Biochemist: How does a small protein grip helices where nonpolar patches lie among long, positively charged side chains? That is the problem posed by large ribosomal subunit protein uL29 from Borreliella burgdorferi.

The target sequence is: MKNFKNFTLEDMKAKRLELKKEYLDLRFKSVVGHVENPLKKREIRRDIARLNTMICEYELGIRKV

The starting minibinder, of 86 residues, is: QPKVIEATATKKGNYYFIFIDFEDFAIQLVTDKNGNIIPFWDFEESEVKAVVEIEEKEGKARVLIIRQVSEDIYDIYELEIDVKEQ

Modelled complex:
Amino acid sequence: MKNFKNFTLEDMKAKRLELKKEYLDLRFKSVVGHVENPLKKREIRRDIARLNTMICEYELGIRKV
Amino acid sequence: QPKVIEATATKKGNYYFIFIDFEDFAIQLVTDKNGNIIPFWDFEESEVKAVVEIEEKEGKARVLIIRQVSEDIYDIYELEIDVKEQ
């Protein structure tokens, strides 16, 4: 489980984009008949969700660091 | 309806942060206390169009979600999720 608290808002957004691309690639590989490590897709999905949450907290003014 | 792996609801300030992990995809939302979706989420290619109902009773939120799957097809999700406060 990764901790993104030391990331700047720009770094969080960049990492989110990177992970979304990786997630899309994994989903494509699953469709073409081979399931890689199923925990990897779930782990990436949860990291994207954590980044979304932190970004939203900053933009709503809930998180002030 | 797809199988739910995990569902969380966290109340932060005047907002609900909702995450629902299905086996093959996830829904993530932020709503105000009345259930209006905060539109700056850029989570996913499939589109949640509305949270029709968000009602909190006895530490649980009842959530009714409408997701557009295609131009004329909508899926409806009804869940009861334990609410954590922060």

Structural biologist: Every structure and binding effect here is computed rather than measured. Each mutant is built on, and compared with, the best design so far, called the reference.

Biochemist: In the model, does F19S tighten or loosen the complex?

Structural biologist: It loosens it. F19, on the binder's second strand, rests against target A49, whereas serine finds no lasting partner. Contacts shift elsewhere too, and binder E6 loses its salt bridge to target R46. Serine is probably too small and polar to cover A49.

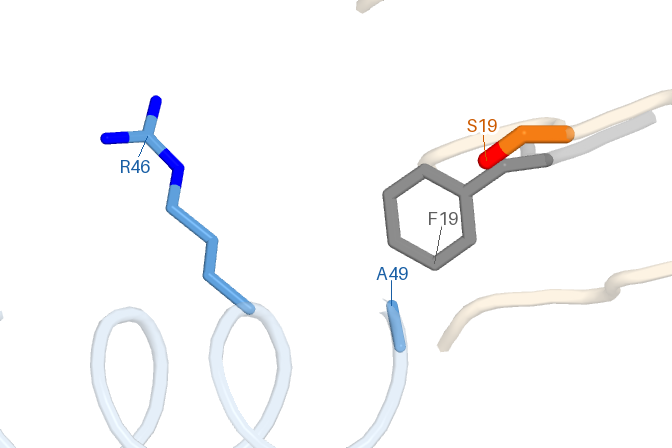
F19S with target R46 and A49, showing the old side chain in gray, the new in orange and target residues in blue. These views use one predicted model apiece and draw its polar contacts as dashes; a bond that most other predictions lack is treated as absent in the text.

Biochemist: Is F43E worth pursuing for binding?

Structural biologist: Not for binding, which is predicted to stay about the same. This loop phenylalanine touches target I48, and glutamate holds on to nothing. The contacts don't explain why that loss is tolerated.

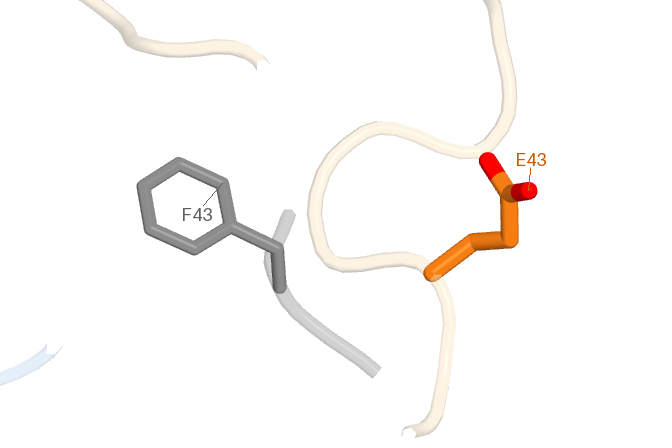
F43E, with the old binder laid onto the new pose.

Biochemist: Is K12Y likely to make the binder stickier?

Structural biologist: No, predicted binding is essentially unchanged. On the first strand, lysine forms a salt bridge with target E57. Tyrosine instead lies against target E57 and I62 and hydrogen-bonds to the I62 backbone, perhaps an even trade.

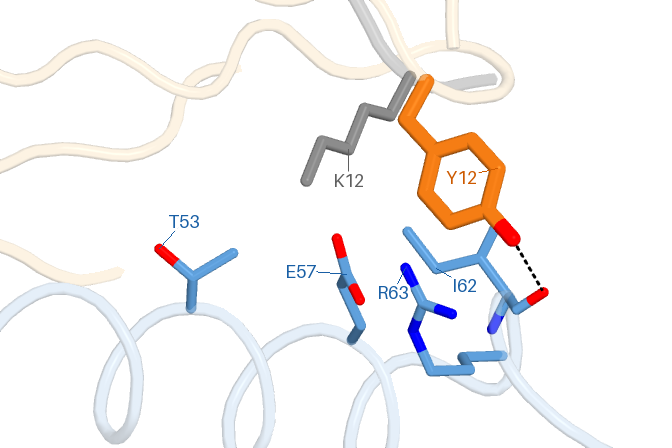
K12Y with target T53, E57, I62 and R63.

Biochemist: Does the A26G mutant bind less or more avidly than the reference?

Structural biologist: About equally, in the model. Alanine on the third strand meets target R45, which glycine only grazes. That methyl group appears to contribute little.

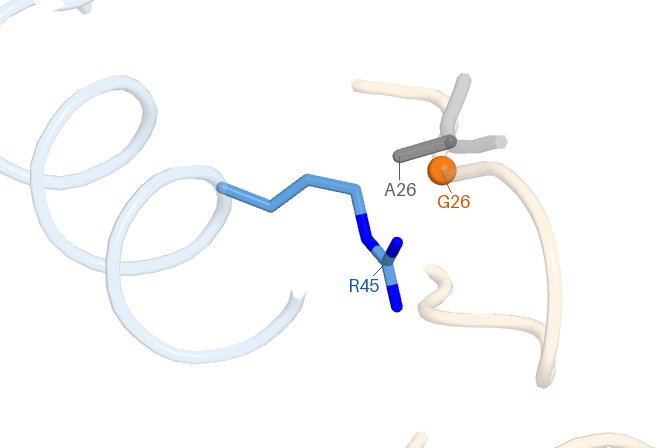
A26G with target R45.

Biochemist: True or false: F19Y strengthens binding.

Structural biologist: True, predicted binding improves, and this becomes the reference. Tyrosine keeps the ring against target A49. Binder F43 now reaches A49 too, and binder E44 engages target R27, although binder F40 leaves target C56 and L60. The hydroxyl has no evident partner, so the benefit may come from these surrounding adjustments.

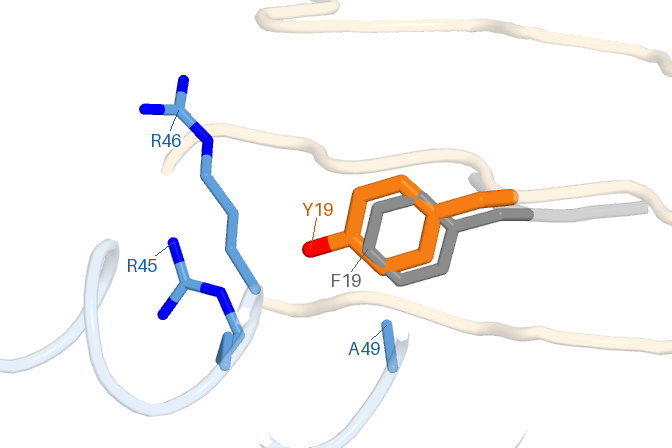
F19Y with target R45, R46 and A49.

Biochemist: Does W41Q tighten or loosen the modelled complex?

Structural biologist: Neither. Tryptophan on the fourth strand leans on target N52, while glutamine lies along target R16 and K20, hydrogen-bonding to R16. Binder E44 meanwhile loses contacts with target Y23 and R27, so gains and losses may cancel.

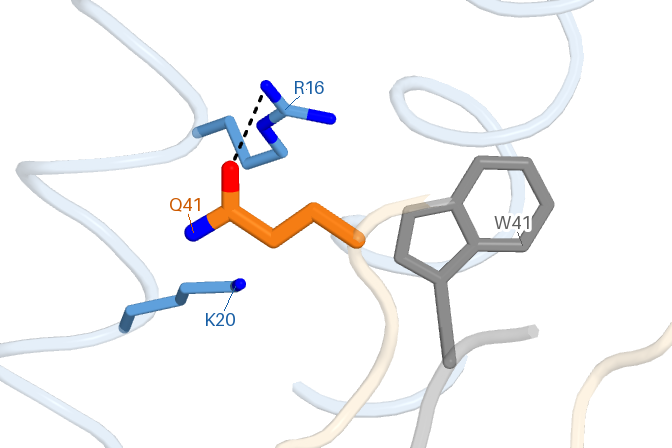
W41Q with target R16 and K20, the old binder laid onto the new pose.

Biochemist: Is the I5L mutant worth pursuing?

Structural biologist: No, it is predicted to bind far worse. The loop isoleucine only brushes target R42, and leucine has no stable contact. However, binder E6 and D21 lose their salt bridges to target R46 and R45, and binder Y19 leaves target A49. The altered branching may disturb how the binder seats itself.

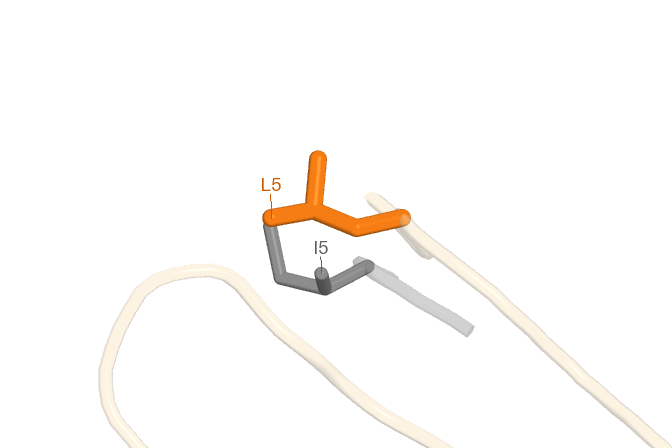
I5L, with the old binder laid onto the new pose.

Biochemist: Should we expect Q28Y to make the binder stickier?

Structural biologist: No, it is predicted to be far less sticky. From the third strand, glutamine nestles against target A49 and hydrogen-bonds to its backbone and to target N52 and T53. The mutant cannot be placed reliably on the target. Presumably a bulky ring cannot replace an amide that both donates and accepts hydrogen bonds.

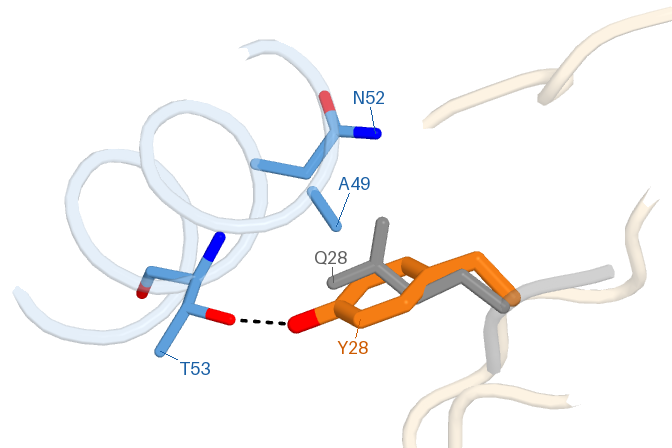
Q28Y with target A49, N52 and T53.

Biochemist: Does P39A make binding less or more avid?

Structural biologist: Slightly more avid, by prediction, so it joins F19Y in the reference. Proline on the fourth strand skims target C56, and alanine has no persistent contact. The interface offers no explanation, though alanine restores a backbone NH and may suit the strand better.

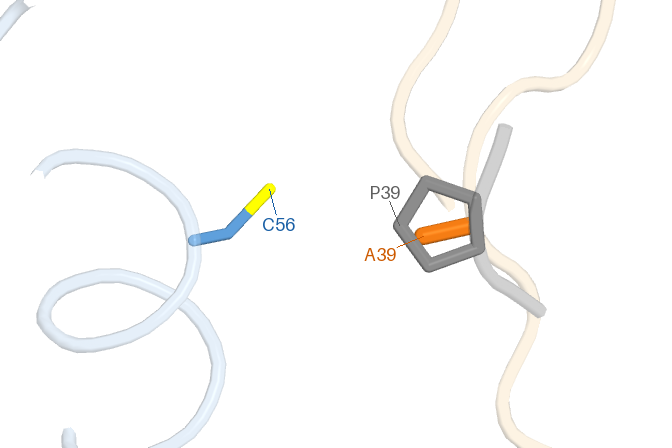
P39A with target C56.

Biochemist: True or false: E44D strengthens binding.

Structural biologist: False; computed binding is essentially unchanged. The loop glutamate hydrogen-bonds to target Y23 and forms salt bridges with target R27 and K41. The shorter aspartate loses K41 and some contact with R27, but keeps the Y23 bond and R27 salt bridge, which may suffice.

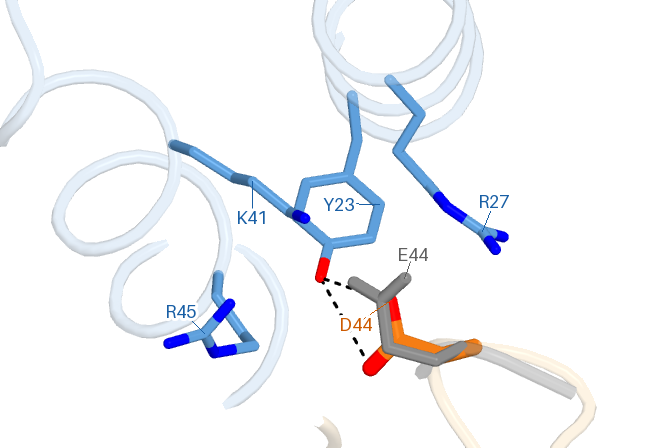
E44D with target Y23, R27, K41 and R45.

Biochemist: In the model, does E45G tighten or loosen the complex?

Structural biologist: Neither. This loop glutamate hardly reaches target R27, and glycine has no regular partner. Neighbouring binder E44 loses some contacts, while binder E6 gains a salt bridge to target R42, possibly compensating.

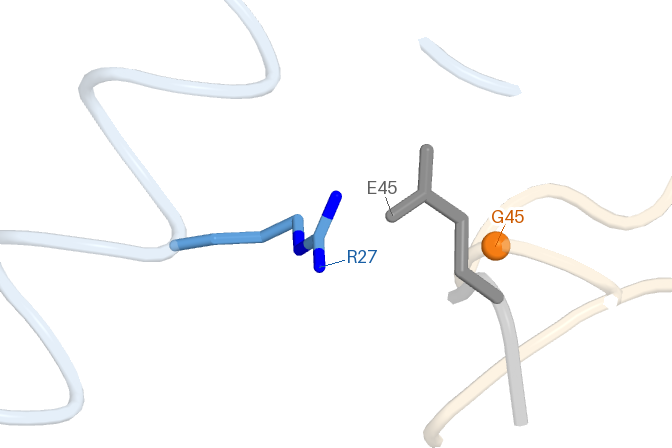
E45G with target R27.

Biochemist: Is I5E worth pursuing?

Structural biologist: Not for binding; the prediction is about level. In the current reference, isoleucine rests against target R42. Glutamate keeps that contact and adds a salt bridge, whose benefit may be offset by the cost of stripping water from the charges.

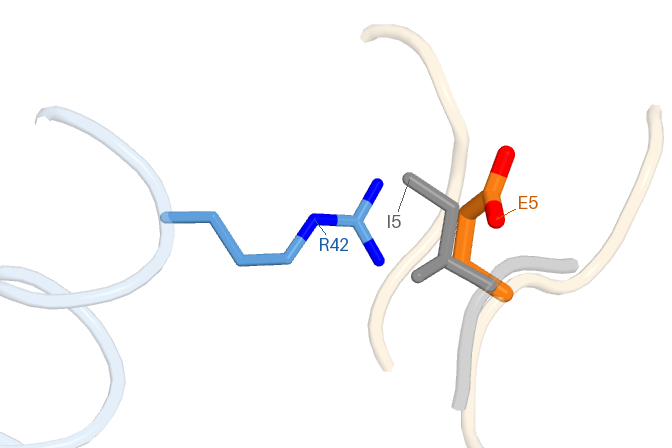
I5E with target R42.

Biochemist: Is I5L likely to make the binder stickier now that P39A is present?

Structural biologist: No, the model makes it less sticky. Leucine touches target R42 just as isoleucine does. Binder E44 loses its salt bridge to target K41, but other salt bridges appear, so the contacts don't readily explain the decline.

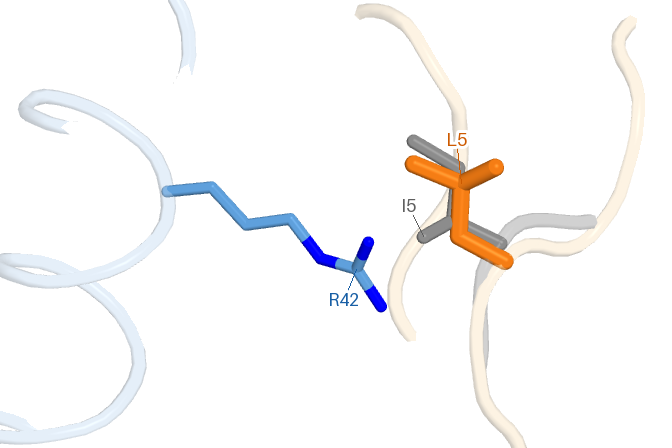
I5L with target R42.

Biochemist: Does the V4E mutant bind less or more avidly than the reference?

Structural biologist: Slightly more avidly, in the prediction, and it is kept. The loop valine has no lasting contact, whereas E4 makes a backbone hydrogen bond with target R42. Binder I5 lets go of R42, but binder D21 gains packing, a backbone hydrogen bond and a salt bridge there. Fuller engagement of that arginine may explain the gain.

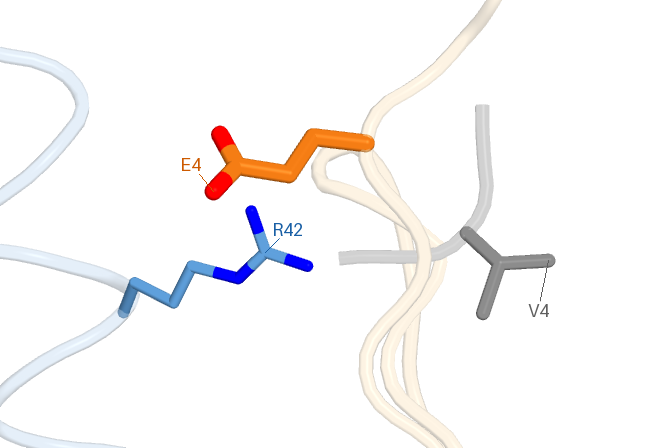
V4E with target R42, the old binder laid onto the new pose.

Biochemist: Which design is best overall?

Structural biologist: The one carrying V4E, F19Y and P39A. Its predicted binding is far better than the starting design's, with moderate confidence in the modelled interface.

Its sequence is: QPKEIEATATKKGNYYFIYIDFEDFAIQLVTDKNGNIIAFWDFEESEVKAVVEIEEKEGKARVLIIRQVSEDIYDIYELEIDVKEQ

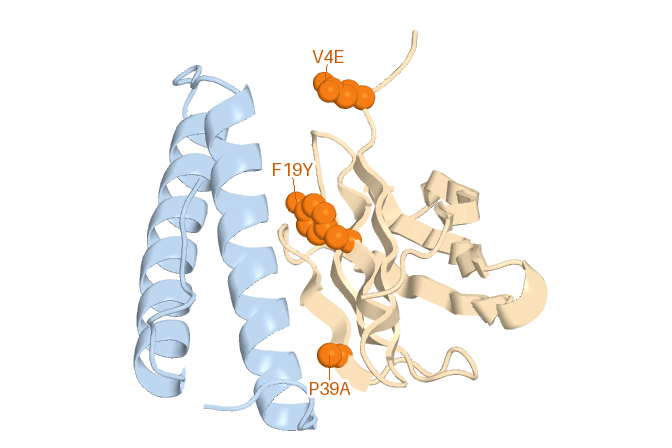
The whole final complex, with the target pale blue, the binder pale orange and the side chains of V4E, F19Y and P39A as orange spheres.

Biochemist: So what does this target want from a binder?

Structural biologist: The predictions favor a sheet with a polar centre and aromatic flanks. Binder Q28 supplies an amide for target A49, N52 and T53. Beside it, binder position 19 covers A49, with tyrosine preferred to phenylalanine. Binder Y15, F17 and V30 cover the target patch around C56, L60 and I62, though no mutation tests them.

Acidic residues meet the target's basic ones: binder E4 at R42, D21 at R42 and R45, E6 at R46, and E44 at R27 and K41. An extra salt bridge is no guarantee, as I5E shows, and binder positions 12, 26, 41, 43, 44 and 45 tolerate the mutations tried without benefit.

The predictions also slightly favor alanine over proline at binder position 39. They argue against tyrosine at 28, serine at 19 and leucine at 5, however conservative that last swap looks.